# Side-chain changes in a minibinder against a malectin domain-containing protein

The target is a malectin domain-containing protein from an unclassified Pseudanabaena.

Target sequence: MSTADARTCTPLQVVGGSGTQVEKKITPGGTLLTNDNWNTDFAVPSGTNFNRYVAAITPKDNANYSIKFFLKYSNNTVDKYYDQTSALKKGKLLLISGEPRARESPYQINILVGGLEAIGTEYSLTVSGCY

Starting binder sequence: NKEEEKEKEIQKLRKQLRDLAIEGIKLDKEYYAFRGKHGPNSPVFLKMYPVFMALAYKILEKQEKVMKELDEVEKQ

Modelled complex:
Amino acid sequence: MSTADARTCTPLQVVGGSGTQVEKKITPGGTLLTNDNWNTDFAVPSGTNFNRYVAAITPKDNANYSIKFFLKYSNNTVDKYYDQTSALKKGKLLLISGEPRARESPYQINILVGGLEAIGTEYSLTVSGCY
Amino acid sequence: NKEEEKEKEIQKLRKQLRDLAIEGIKLDKEYYAFRGKHGPNSPVFLKMYPVFMALAYKILEKQEKVMKELDEVEKQ
């Protein structure tokens, strides 16, 4: 278990799904008729006042994954904390974090996991709010 | 061996999905360029809209078929 993180973290619920853990196979997307499945939203309960949000991504395949991480606010604004393609190795966890605005809590966290080179591969994902 | 042949088939199918995704991106670019040039309410755009949708549907059908194939190979 990690000794570097003494703070309390709570897994967030997936919007439009059940539970707190996501397992997805990345779809190709890119047609006018359908969206890809690269985006996942996590709900932030009102009144929680987390001071940090952490996405944990575990690839099930070696690939270059396009990854973006956003905190979404109710005034239709977002803050981006990650935007790069990362070469991930099967089973090796990637942690991404972001701190909210000083006086605002996001209502959702969005994370994009996808990219052309990762189509057809799988990953697992959680997002937690931490104090 | 059997595991090696399975992995080769998985990579082949993933490449097909990637190529189909590239086809979709090209179609999207062509569609939005056409829409921008003529405007979404012009007779020229309205005449061609169903043609773009039919092309998109063909790509979607191929993508769904390859995704099903990939799922089946992965269960082996």

All structures and binding outcomes here are computer predictions from a modelled interface, not measurements.

## 1. A21V

Binder A21, in helix 1, rests against target P28. What happens when it becomes valine?

Prediction: A21V ranks far lower than the starting design, which remains the parent, the best design so far. The variant cannot be placed reliably on the target, so its contacts are unknown. Valine branches right beside the backbone, which may suit neither the helix nor the close approach to P28.

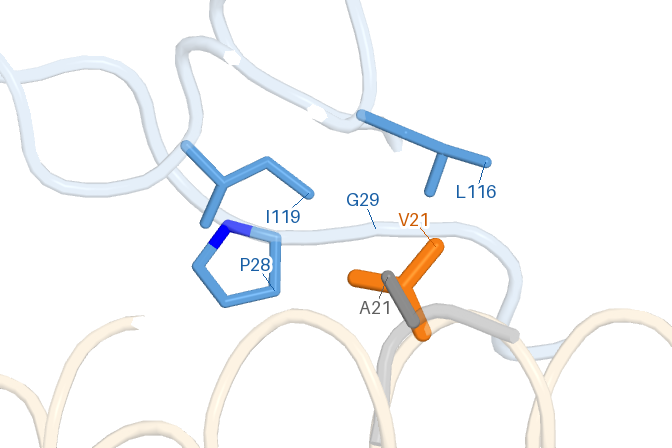
A21V near target P28, G29, L116 and I119, with the old side chain gray, the new one orange and target residues blue. Throughout, dashed lines are the polar contacts of just the one model drawn; only those that persist from model to model count as bonds in the text.

## 2. R14N and Q63L

How does the binder fare with R14N in helix 1 and Q63L in helix 2?

Prediction: The pair is expected to reduce affinity sharply and is dropped. In the parent, R14 forms a salt bridge with target D61, hydrogen-bonds to the G120 backbone and lies against G120 and T121, while binder Q63 meets target P28. The variant has no dependable modelled complex. Short, neutral asparagine could not keep the salt bridge, but either change may be responsible.

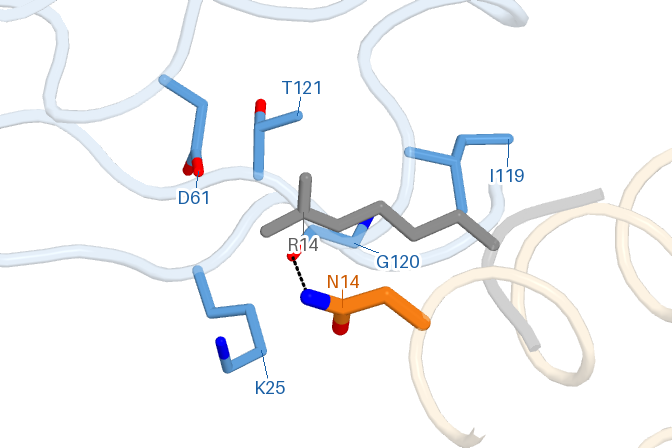
R14N with target K25, D61, I119, G120 and T121.

## 3. D28T

Binder D28, in helix 1, lies against target L32. What does threonine do here?

Prediction: D28T ranks higher and becomes the parent. T28 keeps the L32 contact and adds a hydrogen bond to the backbone of target G30. A likely benefit is the removal of a charge from beside a leucine, since shielding a carboxylate from water is costly.

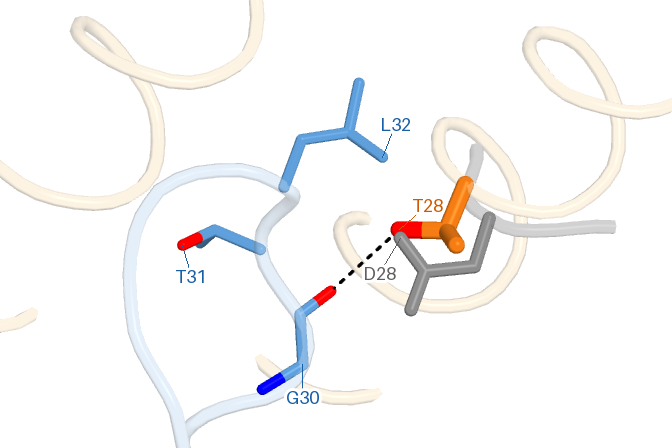
D28T beside target G30, T31 and L32.

## 4. R14L

What follows when binder R14 alone is changed to leucine?

Prediction: R14L is predicted to be very damaging, so arginine stays. Leucine still touches target G120 and T121, but loses the salt bridge to D61 and the hydrogen bond to G120. Binder E74 now sits near the like charge of target D61, and binder I59 leaves target T31. Packing alone seems a poor substitute for arginine's charged, hydrogen-bonding tip.

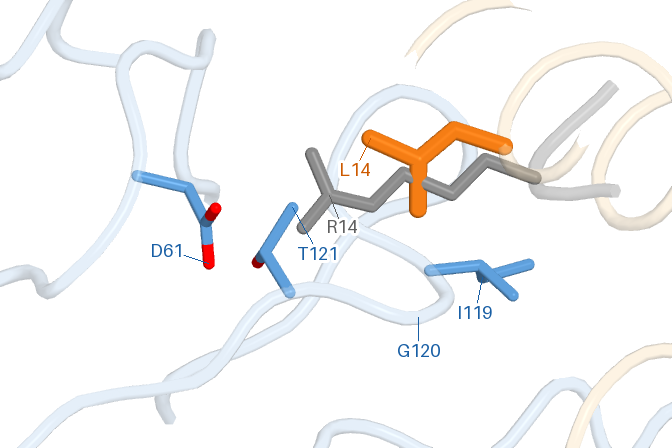
R14L with target D61, I119, G120 and T121.

## 5. R14W and L60F

How do two aromatic changes, R14W in helix 1 and L60F in helix 2, affect the binder?

Prediction: This variant ranks far below the parent and is discarded. No trustworthy arrangement emerges to compare with the parent, where binder L60 touches target T34. Tryptophan cannot form a salt bridge with target D61, in keeping with the other R14 replacements, though L60F may also contribute.

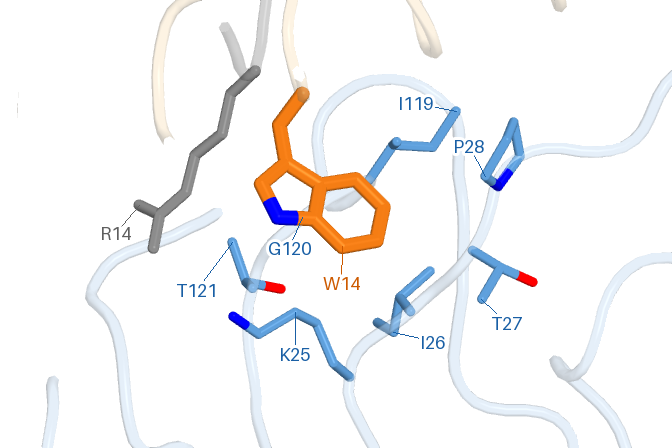
R14W among target K25, I26, T27, P28, I119, G120 and T121.

## 6. N41G

Binder N41 sits in a loop. What is the effect of changing it to glycine?

Prediction: N41G is predicted to be tolerated, ranking about level, and the parent is kept. Neither residue makes a lasting contact with the target, and loops often accommodate glycine's flexibility.

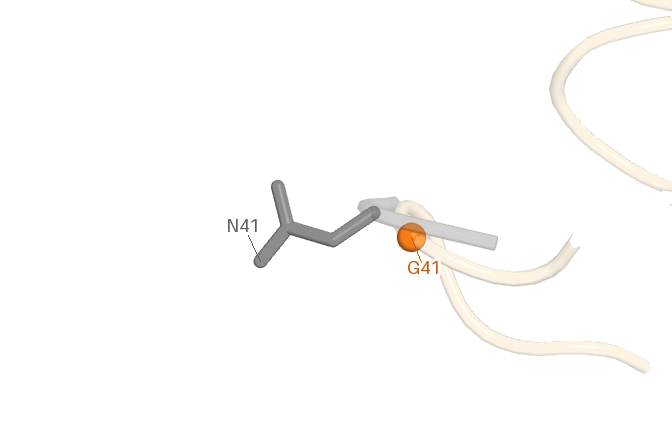
N41G, with no target residue near enough to be drawn.

## 7. M53Y and M67Y

Where does the binder rank when two helix 2 methionines, M53 and M67, become tyrosines?

Prediction: It ranks lower, and both methionines stay. Y53 keeps the contact with target L32 and adds L33. Y67 still touches target K25 and gains a hydrogen bond to its backbone, but exchanges P28 for T27. Rigid rings may fit less well than flexible methionine, although the two changes cannot be judged separately.

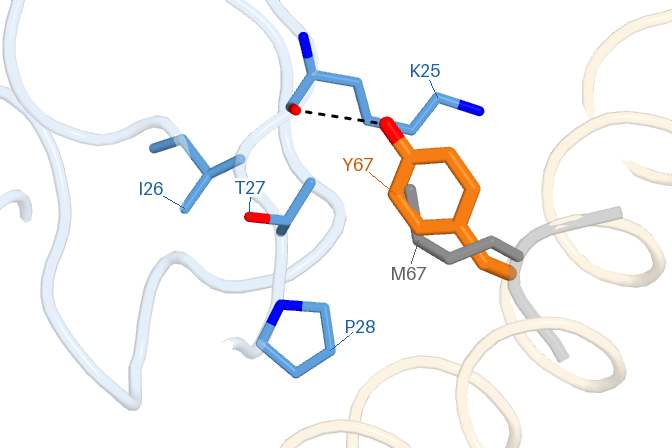
M67Y alongside target K25, I26, T27 and P28.

## 8. T28M

What if binder T28 is changed to methionine?

Prediction: T28M is expected to leave affinity about the same, and threonine is retained. Methionine gives up the hydrogen bond to target G30 and instead lies against both G30 and L32. That bond therefore looks replaceable, and what threonine and methionine share, a lack of charge, may matter more.

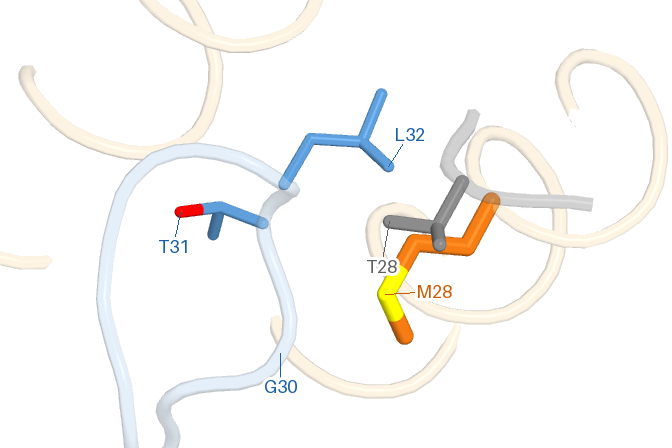
T28M beside target G30, T31 and L32.

## 9. Q63R and D71E

How does the binder respond to Q63R and D71E, both in helix 2?

Prediction: A large reduction in affinity is expected, and neither change is adopted. Like glutamine, R63 touches target P28 and hydrogen-bonds to the G29 backbone. E71 only grazes target K25, with which D71 forms a salt bridge. These contacts alone do not establish why the drop is so large.

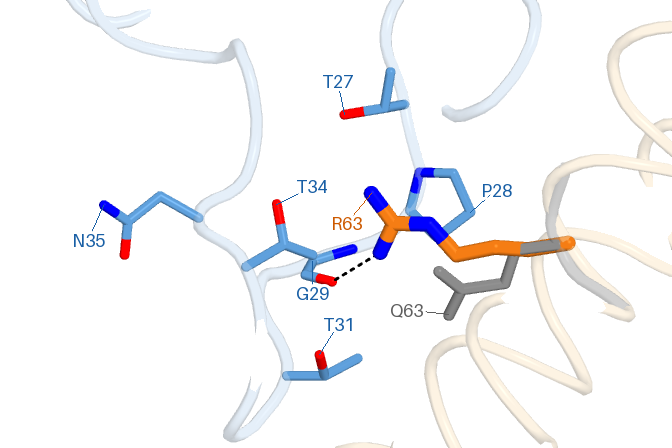
Q63R with target T27, P28, G29, T31, T34 and N35.

## 10. A21G and L60Y

What comes of trimming binder A21 to glycine while enlarging L60 to tyrosine?

Prediction: The combination is predicted to be damaging, so the parent stands. G21 only brushes target P28 and G29, whereas alanine sits against P28. Y60 touches target T34, as leucine does. Losing alanine's methyl group may cost both packing and helix stability, but an effect of the tyrosine cannot be excluded.

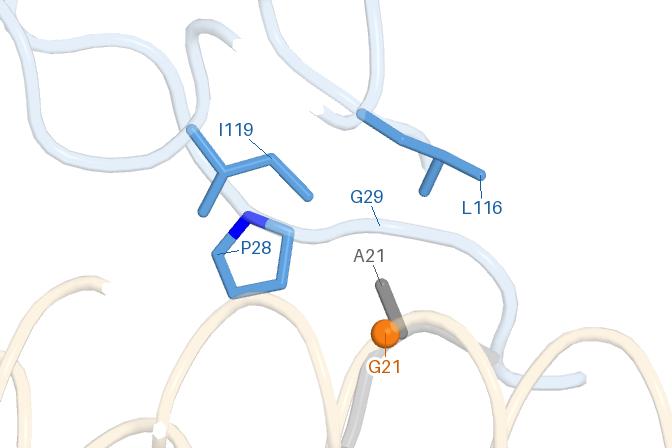
A21G near target P28, G29, L116 and I119.

## 11. A56S and Y57R

Binder A56 and Y57, in helix 2, face a target loop. What do A56S and Y57R do together?

Prediction: They are predicted to be advantageous, and both enter the parent. S56 keeps alanine's contacts with target L32 and L33 and adds a hydrogen bond to the L32 backbone. R57 takes over tyrosine's contact with L33, as arginine's long hydrocarbon stem allows. Serine may help by satisfying a backbone group with little added bulk, but the gain belongs to the pair.

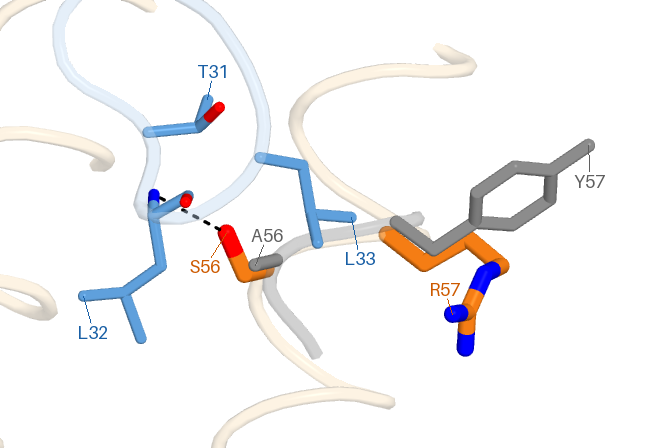
A56S and Y57R beside target T31, L32 and L33.

## 12. I25R and K26A

What is the outcome of the neighbouring changes I25R and K26A in binder helix 1?

Prediction: The pair is expected to enhance affinity and is carried forward. I25 makes a backbone-to-backbone hydrogen bond with target G30. R25 preserves it and also hydrogen-bonds to the target's P28 backbone, lies against G30 and W38, and forms a salt bridge with D36.

Binder position 26 has no steady contact before or after. Elsewhere, binder S56 loses target L33 and binder I59 loses target T31. Arginine's reach and charge offer the likeliest explanation for the gain, though I25R is not tested alone.

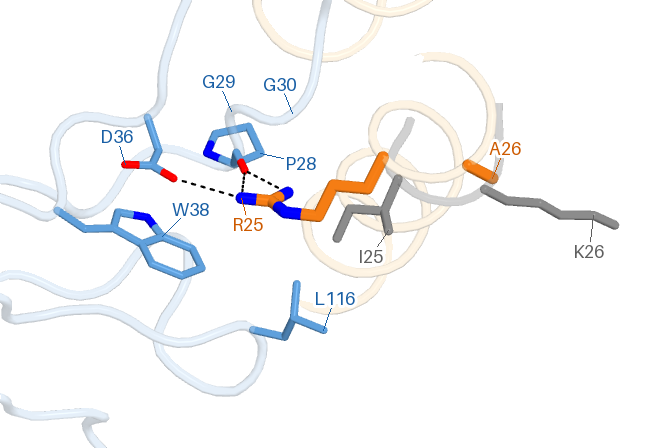
I25R and K26A with target P28, G29, G30, D36, W38 and L116.

## 13. D71E

How does the binder change D71E fare on its own?

Prediction: It ranks about level with the parent, which keeps D71. The salt bridge to target K25 again dwindles to a glancing contact, here at no evident cost. This points to Q63R as the main problem in variant 9, perhaps through its bulk or charge, although the parent has changed since then.

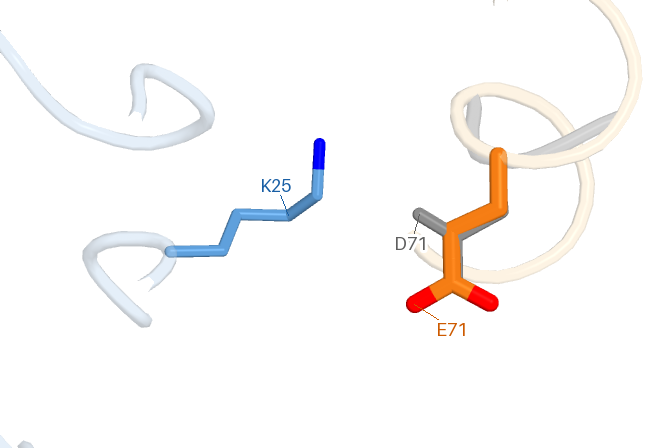
D71E next to target K25.

## 14. R18K

Binder R18, in helix 1, leans on target L116. What does lysine do in its place?

Prediction: R18K is predicted to be tolerated without a clear gain, and R18 stays. Lysine keeps the L116 contact and reaches target E117 to form a salt bridge. Surface ion pairs often yield little because both partners must give up water, which may be the case here.

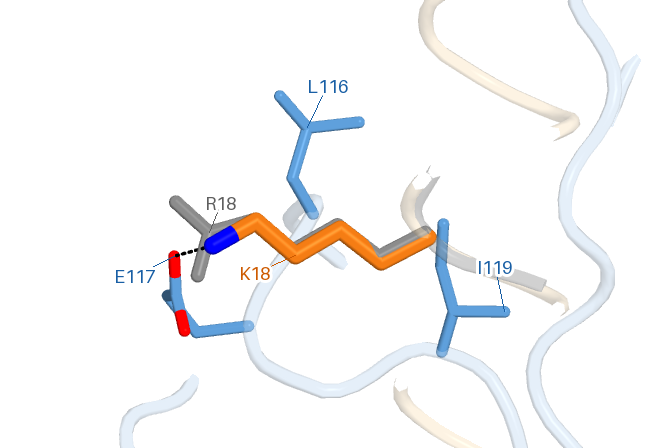
R18K with target L116, E117 and I119.

## 15. R18Y and M53F

How does a binder carrying R18Y in helix 1 and M53F in helix 2 compare with the parent?

Prediction: The two rank about the same, so the parent is unchanged. Y18 maintains the contact with target L116, and F53 touches target L33 as well as L32. Meanwhile, binder R25 loses its salt bridge to target D36 and its contact with W38. Gains and losses may cancel, or each may be small.

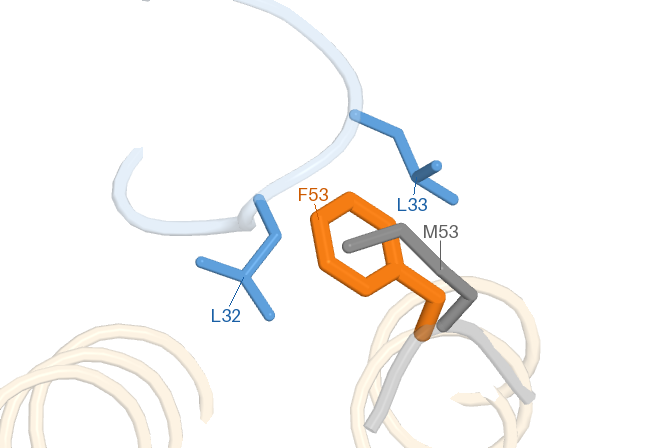
M53F beside target L32 and L33.

## 16. A21Y and Y32K

What results from combining A21Y and Y32K in binder helix 1?

Prediction: The variant ranks lower and is set aside. Y21 extends beyond target P28 to G30, W38, L116 and I119, while K32 loses tyrosine's contact with target L32. Binder L17, S56 and I59 gain contacts, but binder R25 loses its links to target P28, D36 and W38. The new ring may compete with R25 for space, though Y32K could also account for the decline.

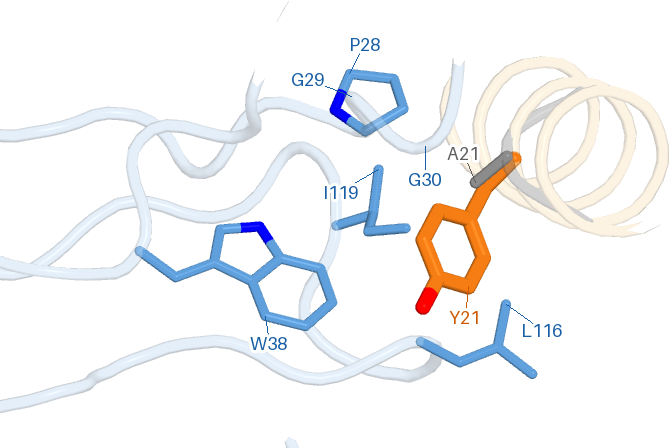
A21Y among target P28, G29, G30, W38, L116 and I119.

## 17. E74D

Binder E74 lies near the end of helix 2. What does shortening it to aspartate do?

Prediction: Little change in affinity is expected, and E74 remains. Both acids form a salt bridge with target K25 and sit near the like charge of target E122, so the balance of attraction and repulsion appears undisturbed.

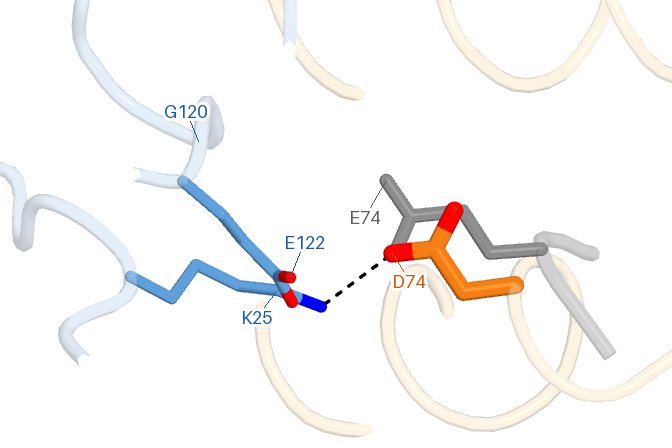
E74D with target K25, G120 and E122.

## 18. L17F and F52M

How does the binder fare with L17F in helix 1 and F52M in helix 2?

Prediction: This pair is predicted to be highly damaging and is not kept. L17 touches target I119, and F17 adds P28 and G120, but binder M67 loses its own contact with P28. Binder position 52 scarcely reaches target L32 in either form. The ring may crowd the interface, or F52M may disturb the binder's own packing; the contacts do not settle which.

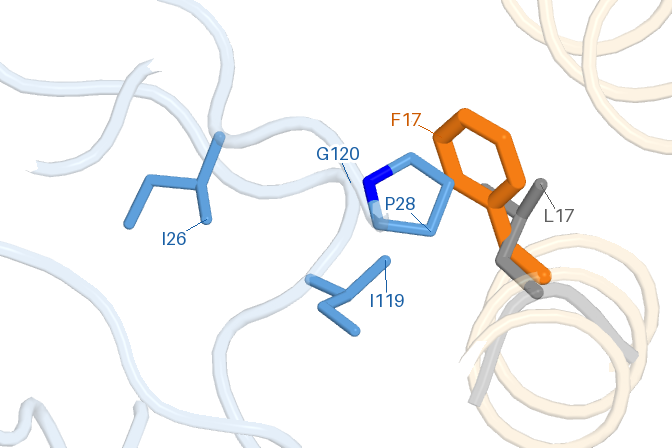
L17F near target I26, P28, I119 and G120.

## The final design

The best design is variant 12, which carries I25R, K26A, D28T, A56S and Y57R. It ranks far higher than the start, and its interface is predicted with confidence.

Final binder sequence: NKEEEKEKEIQKLRKQLRDLAIEGRALTKEYYAFRGKHGPNSPVFLKMYPVFMALSRKILEKQEKVMKELDEVEKQ

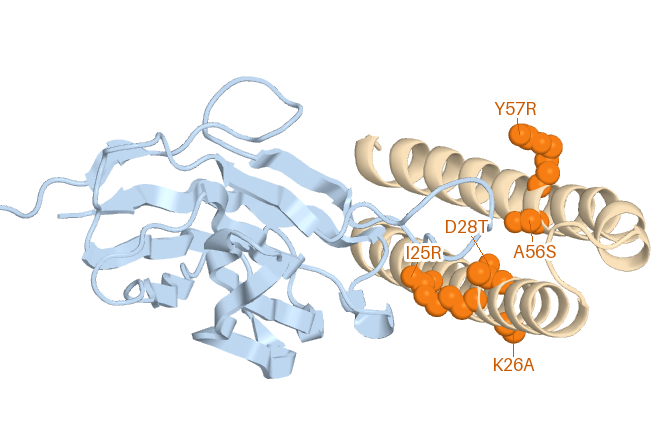
The final complex, with the target pale blue, the binder pale orange and side chains that differ from the start as orange spheres.

## What this target wants from a binder

The predictions favor two arginines on binder helix 1, each pairing with an acid and hydrogen-bonding to the target backbone. R14 engages target D61 and G120, and every variant lacking it ranks far lower. R25, introduced together with A26, engages target D36, P28 and W38.

Along the target loop from P28 to T34, they favor hydrophobic packing mixed with neutral partners for the backbone. Binder Y31, Y32 and M53 gather around target L32, and binder R57 and L60 meet target L33. Binder T28, S56 and Q63 supply hydrogen bonds. At binder position 28, threonine is preferred to aspartate, and methionine does about as well as threonine.

Near target P28 and I119, the predictions favor keeping a small alanine at binder position 21, leucine at 17, glutamine at 63 and methionine at 67. Variants with bulkier residues there, or glycine at 21, rank lower and are best avoided, although only A21V is tested alone. Binder positions 18, 41, 71 and 74 tolerate the changes tried. An extra contact or salt bridge does not by itself promise a predicted gain, especially when a new ring arrives at the expense of existing interactions.